The surface that the binder covers on its target, an antitoxin VbhA domain-containing protein from Sphingobium, is mostly helical and includes a short loop. It mixes charged side chains, many of them acidic, with polar and hydrophobic ones. The binder is an antibody Fv, and all structures and binding effects described here are computed, not measured.

Target sequence: MSMSDPMKFASQASEMSDREIFDSIHAVGSGENDRDFNTAIFDEAQLRGMLSASEVDAIMASDRSAD

Starting design: VH: QVQLVQSGAEVKKPGSSVKVSCKASGYTSSYSSIEWVRQAPGQGLEWMGIILSHSGSTDYNQRFKGRVTITADESTSTAYMELSSLRSEDTAVYYCARQPDGSQAVLGLWGQGTLVTVSS VL: DIVMTQTPLSLSVTPGQPASISCRSSQSLFRNDGNTKLHWYLQKPGQSPQLLIYEVSNRFSGVPDRFSGSGSGTDFTLKISRVEAEDVGVYYCMQTGENPKTFGQGTKLEIK

Folding the sequences together gives this model.
Amino acid sequence: MSMSDPMKFASQASEMSDREIFDSIHAVGSGENDRDFNTAIFDEAQLRGMLSASEVDAIMASDRSAD
Amino acid sequence: QVQLVQSGAEVKKPGSSVKVSCKASGYTSSYSSIEWVRQAPGQGLEWMGIILSHSGSTDYNQRFKGRVTITADESTSTAYMELSSLRSEDTAVYYCARQPDGSQAVLGLWGQGTLVTVSS
Amino acid sequence: DIVMTQTPLSLSVTPGQPASISCRSSQSLFRNDGNTKLHWYLQKPGQSPQLLIYEVSNRFSGVPDRFSGSGSGTDFTLKISRVEAEDVGVYYCMQTGENPKTFGQGTKLEIK
Repeated sequence: MSMSDPMKFASQASEMSDREIFDSIHAVGSGENDRDFNTAIFDEAQLRGMLSASEVDAIMASDRSAD
Repeated sequence: QVQLVQSGAEVKKPGSSVKVSCKASGYTSSYSSIEWVRQAPGQGLEWMGIILSHSGSTDYNQRFKGRVTITADESTSTAYMELSSLRSEDTAVYYCARQPDGSQAVLGLWGQGTLVTVSS
Repeated sequence: DIVMTQTPLSLSVTPGQPASISCRSSQSLFRNDGNTKLHWYLQKPGQSPQLLIYEVSNRFSGVPDRFSGSGSGTDFTLKISRVEAEDVGVYYCMQTGENPKTFGQGTKLEIK
């Protein structure tokens, strides 16, 4: 039985260090990472209190080219 | 600006469940969150958990050992906190709180609180 | 869990005099994003908590400048330069550096 990609990414993000999460946030906008992975990183960062809703909005606005 | 309006006080018996609602006016960010904090009479504040509105992702204080469930209904801008297997020590005022729109301020906006009394 | 310890637990202050409340965390609240996740709240009698200071030293909107916060790492202080009658209530520090988010025990401030 395999998990879907979003579930795999959520599990991966939950195990990452704060530094790894922080570095992954900075990589958004480069287009290097899967969109579902970036979503999991943002969710984890918000759950940990590393990012506010306003900060995520700003980052996602700068990453509009991904759509 | 944004207001959080909670459901009314409740009286419950031990072993039952309670579900408190928190209606937010003006969910303006898809990445907004709602957090729940409780306060027993004459006691301090205890964080219960968080829900992210866009994904429904949650994180809970393990002290509650799976007795707490936080959900949200985007169509009504309402979050819910359900606490099961109630005990007398769950008697408390339950608050919802969130970050104000356009601010970095953690838990700058609070609901009015909902008293839940658990008694036999 | 990060334990937050406040001192004193009770404070009686003559109007116009300064007040100082200490908060200590069981581990550093400095995060890799460069921010320190320590916040201060006031709960006035019969009211919900209200935010005073976020991330150590930033005053929330509408908070008078007689309130200030300082500290780093594990040691933090809230100061009120001149206590007024409306400052009565219970003051809490809170950390958001890791979940579960945790509060100090509270410091009750009274006017004498």

Residues are numbered sequentially along each chain, without an antibody numbering scheme, and binder residues are marked heavy or light.

## Trial 1: light N99Y

Bearing the light N99Y edit in CDR-L3, the binder is predicted to bind less strongly than the starting design. A small amide gives way to a bulky aromatic ring, but neither design can be placed reliably on the target, so no contact explains the loss.

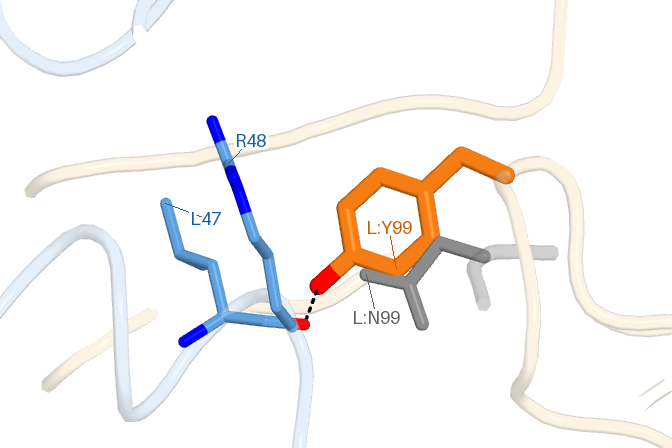
Light N99Y is shown with target L47 and R48, with the old side chain gray, the new one orange and the target residues blue. In every panel, a dashed line is a polar contact in that particular model; the description keeps to bonds found in a majority of the models.

## Trial 2: heavy Y31F and H54K

Against the starting design, heavy Y31F and H54K together are predicted to make a poorer binder. The first removes a hydroxyl from CDR-H1, and the second puts a flexible, positive side chain into CDR-H2. The binding geometry remains uncertain, and the two effects cannot be separated.

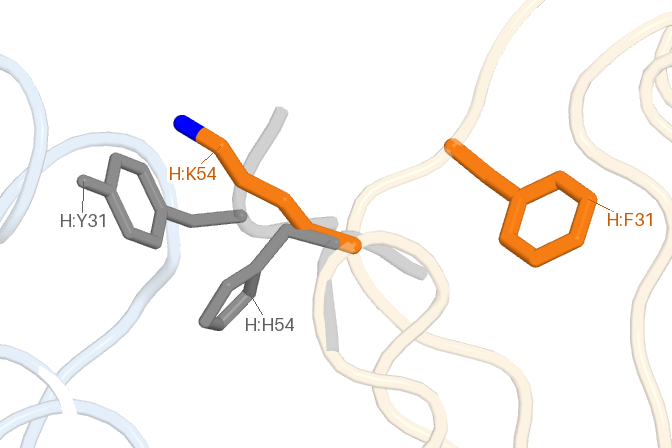
Heavy Y31F and H54K are shown with the old binder laid onto the new pose and no target residue close enough to draw.

## Trial 3: light R31Y

The light R31Y variant shows essentially unchanged predicted binding. CDR-L1 trades a positive charge for an aromatic ring, with no dependable placement on the target before or after. The starting design is kept.

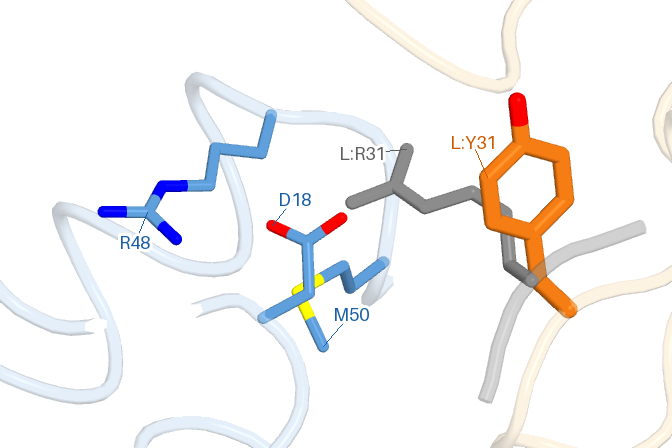
Light R31Y is shown with target D18, R48 and M50.

## Trial 4: heavy Y31L and S55H

The computed affinity conferred by heavy Y31L and S55H trails that of the starting design. CDR-H1 loses an aromatic ring while CDR-H2 gains an imidazole, and there are no trustworthy contacts to compare. Both replacements of heavy Y31 so far come with a second edit, so neither shows that the tyrosine itself is needed.

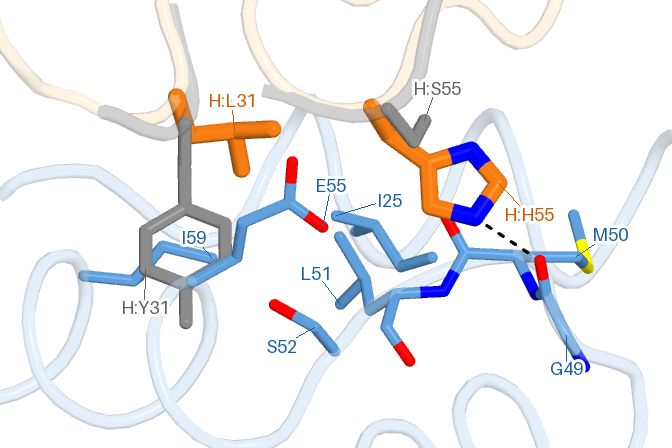
Heavy Y31L and S55H are shown with target I25, G49 to S52, E55 and I59, with the old binder laid onto the new pose.

## Trial 5: heavy H54V

Bearing heavy H54V alone, the binder is expected to bind less strongly. Valine removes the ring and the hydrogen-bonding ability of this CDR-H2 side chain. Either could matter, but the modelled complex is too uncertain to say.

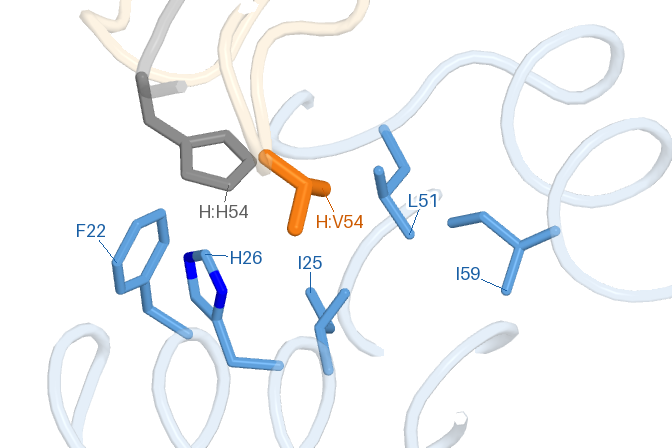
Heavy H54V is shown with target F22, I25, H26, L51 and I59, with the old binder laid onto the new pose.

## Trial 6: light G97A

Against the starting design, light G97A is predicted to leave binding about the same. The glycine's contacts are unknown, while the new alanine in CDR-L3 only grazes target R48. So marginal a contact appears to add little, and the edit is not kept.

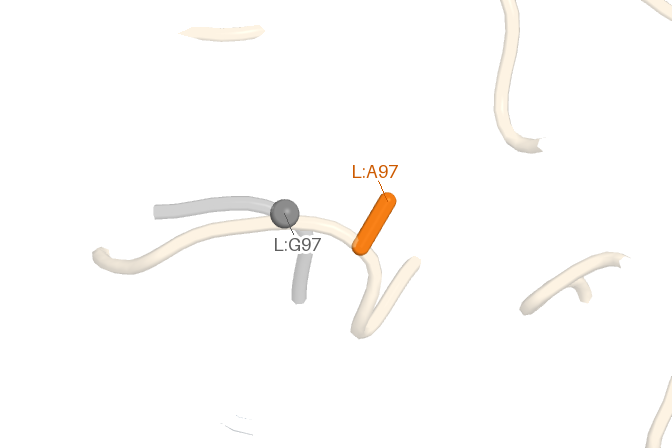
Light G97A is shown with no target residue near enough to draw.

## Trial 7: heavy H54N

The heavy H54N variant shows reduced predicted binding, again without a settled position on the target. Asparagine, unlike valine, can donate and accept hydrogen bonds, yet both fall short of histidine. This suggests that polarity alone is insufficient and that the imidazole's shape or reach matters.

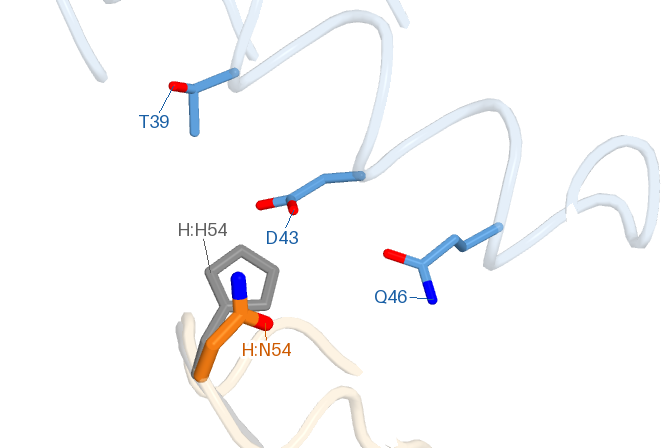
Heavy H54N is shown with target T39, D43 and Q46.

## Trial 8: light R31D

The modelled affinity conferred by light R31D roughly equals that of the starting design, which is retained. The edit reverses a charge, and the aspartate makes no lasting contact with the target. Since arginine, tyrosine and aspartate fare alike, this position seems to contribute little.

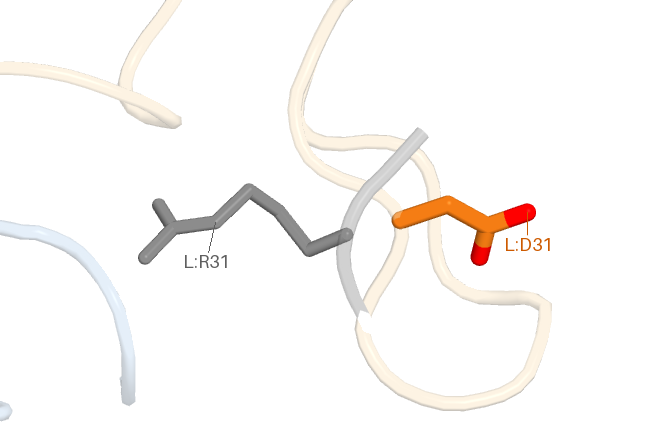
Light R31D is shown with the old binder laid onto the new pose and no target residue within drawing distance.

## Trial 9: heavy S29G and light D33S

Bearing heavy S29G and light D33S, the binder is predicted to bind less strongly. CDR-H1 loses a hydroxyl and gains backbone freedom, while CDR-L1 loses a negative charge. With two edits and no reliable geometry, the cause remains open.

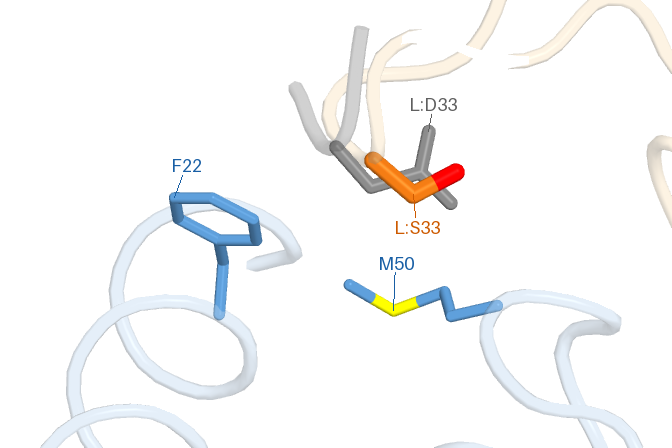
Light D33S is shown with target F22 and M50.

## Trial 10: light N99D

Against the starting design, still the best design so far, light N99D is predicted to give a poorer binder. Aspartate keeps the size of asparagine but is charged and lacks its hydrogen-bond donor. No contacts can be assigned, though the losses with both aspartate and tyrosine suggest a preference for a small, neutral amide.

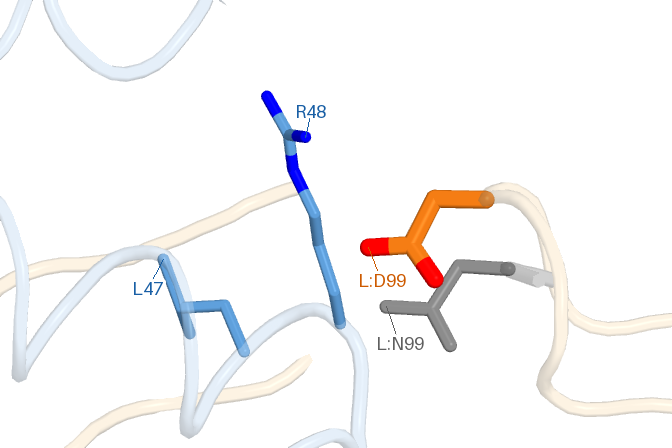
Light N99D is shown with target L47 and R48.

## Trial 11: light N32V

The light N32V variant shows greatly improved predicted binding and becomes the best design so far. With asparagine at this CDR-L1 position the binder has no well-defined placement, whereas valine rests against target D18, R19 and F22. These residues lie along one side of a helix, where the phenyl ring and the aliphatic parts of the charged side chains offer a nonpolar surface. Valine plausibly covers it without the cost of burying an amide, helping to anchor the antibody.

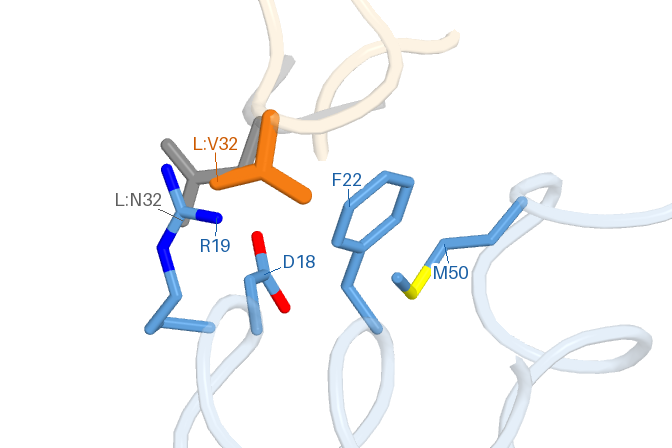
Light N32V is shown with target D18, R19, F22 and M50.

## Trial 12: heavy S53F and S57K

The predicted affinity conferred by heavy S53F and S57K exceeds that of the best design so far, and both CDR-H2 edits are carried forward with light V32. Heavy S57 only brushes target D43 and L47, whereas the longer lysine lies against D43 and forms a salt bridge with it. Meanwhile, heavy S55 loses its hydrogen bond to that aspartate. Heavy position 53 has no consistent target contact as either serine or phenylalanine. The salt bridge is thus a plausible source of the gain, although this trial does not isolate it.

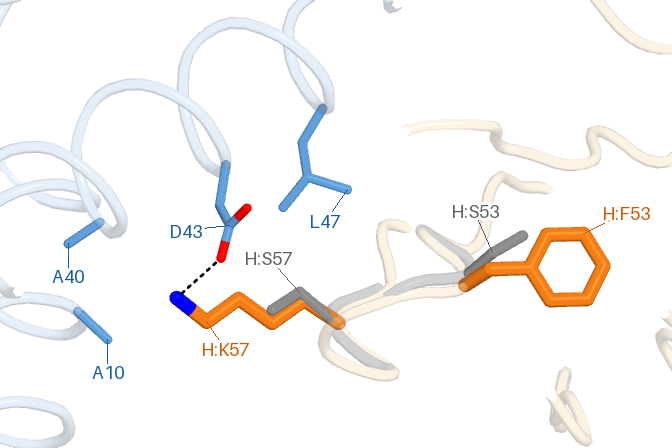
Heavy S57K and S53F are shown with target A10, A40, D43 and L47.

## Trial 13: heavy K57V

Bearing heavy K57V, the binder is expected to bind less strongly than the best design so far, so lysine stays. Valine gives up the packing and salt bridge with target D43 and leans on target L47 instead, while heavy S55 regains its hydrogen bond to D43. These contacts apparently do not make up for the charge pair. Because heavy F53 is unchanged, the comparison supports a contribution from the lysine itself.

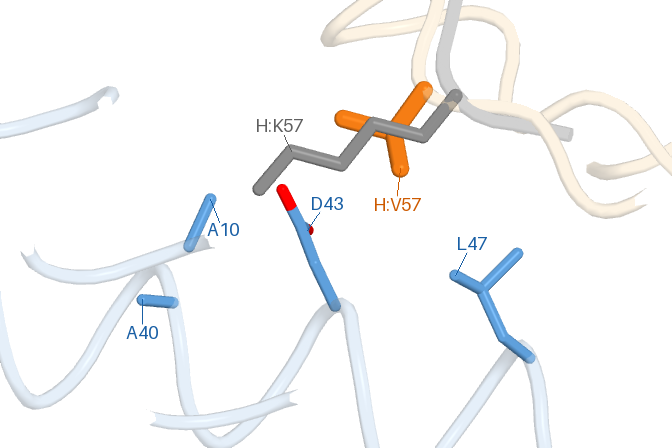
Heavy K57V is shown with target A10, A40, D43 and L47.

## Trial 14: heavy Q99H and light V32W

Against the best design so far, heavy Q99H and light V32W are predicted to weaken binding, and neither is kept. In CDR-H3, histidine sits against target S52 as glutamine does, and in CDR-L1 tryptophan meets the same target D18, R19 and F22 as valine. These unchanged partners do not explain the loss. Tryptophan may be too bulky, or histidine may fit less well, but the pairing leaves this unresolved.

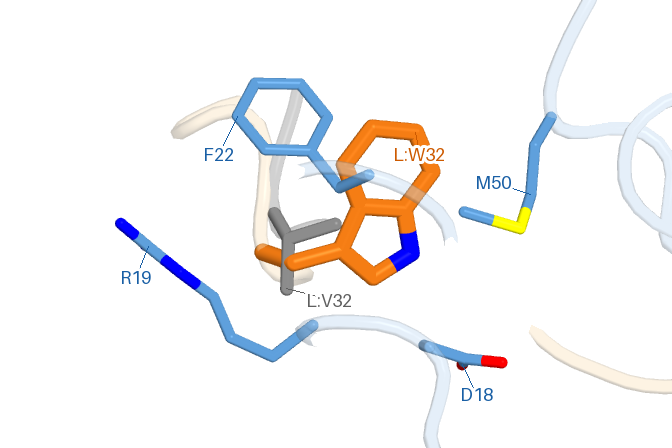
Light V32W is shown with target D18, R19, F22 and M50.

## Trial 15: heavy S32T

The heavy S32T variant shows improved predicted binding, and the edit is kept. Serine and threonine at this CDR-H1 position both make only glancing contact with target A53. The new interactions arise in CDR-H3, where heavy G102 gains a backbone hydrogen bond to target S54 and heavy A105 settles against target G49. The added methyl group may therefore act indirectly, by adjusting how the neighbouring loop sits.

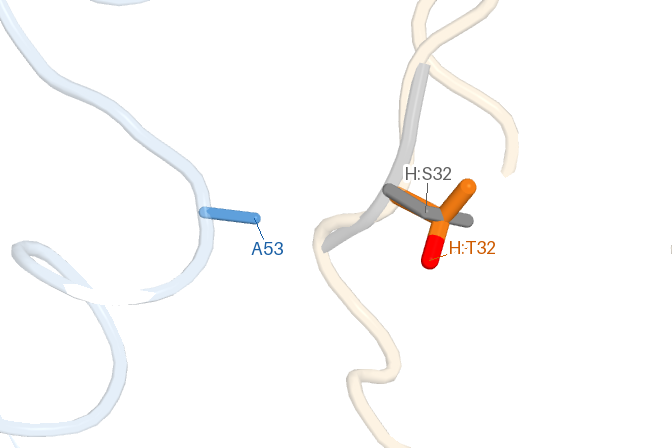
Heavy S32T is shown with target A53.

## What the target asks of a binder

The best design overall carries light N32V with heavy S32T, S53F and S57K. It is predicted to bind far better than the starting design, and its interface is modelled with moderate confidence.

Final design: VH: QVQLVQSGAEVKKPGSSVKVSCKASGYTSSYTSIEWVRQAPGQGLEWMGIILFHSGKTDYNQRFKGRVTITADESTSTAYMELSSLRSEDTAVYYCARQPDGSQAVLGLWGQGTLVTVSS VL: DIVMTQTPLSLSVTPGQPASISCRSSQSLFRVDGNTKLHWYLQKPGQSPQLLIYEVSNRFSGVPDRFSGSGSGTDFTLKISRVEAEDVGVYYCMQTGENPKTFGQGTKLEIK

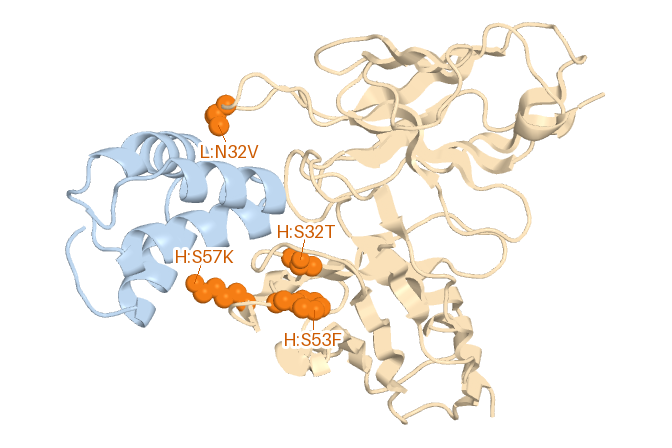
The final complex is shown with the target pale blue, the binder pale orange and the side chains that differ from the start as orange spheres.

The predictions favor a compact hydrophobic side chain at light position 32, where valine meets target D18, R19 and F22, with light D33 also against F22. Around target D43 they favor a long, positive lysine at heavy position 57 and a hydrogen-bonding histidine at heavy position 54. Nearby, the nonpolar heavy I50 and L52 cover target L47, whose backbone takes a hydrogen bond from the amide of light N99.

The other heavy loops complete the modelled interface, although their contact residues are not tested singly. Heavy S29 hydrogen-bonds to target D57, and heavy Y31 lies across target A53, V56 and M60. Heavy Q99, G102, S103 and A105 engage the target between G49 and S54, apparently helped by threonine at heavy position 32.

The predictions disfavor asparagine at light position 32, valine at heavy position 57, valine or asparagine at heavy position 54, and tyrosine or aspartate at light position 99. They offer little reward for the changes tried at light positions 31 and 97.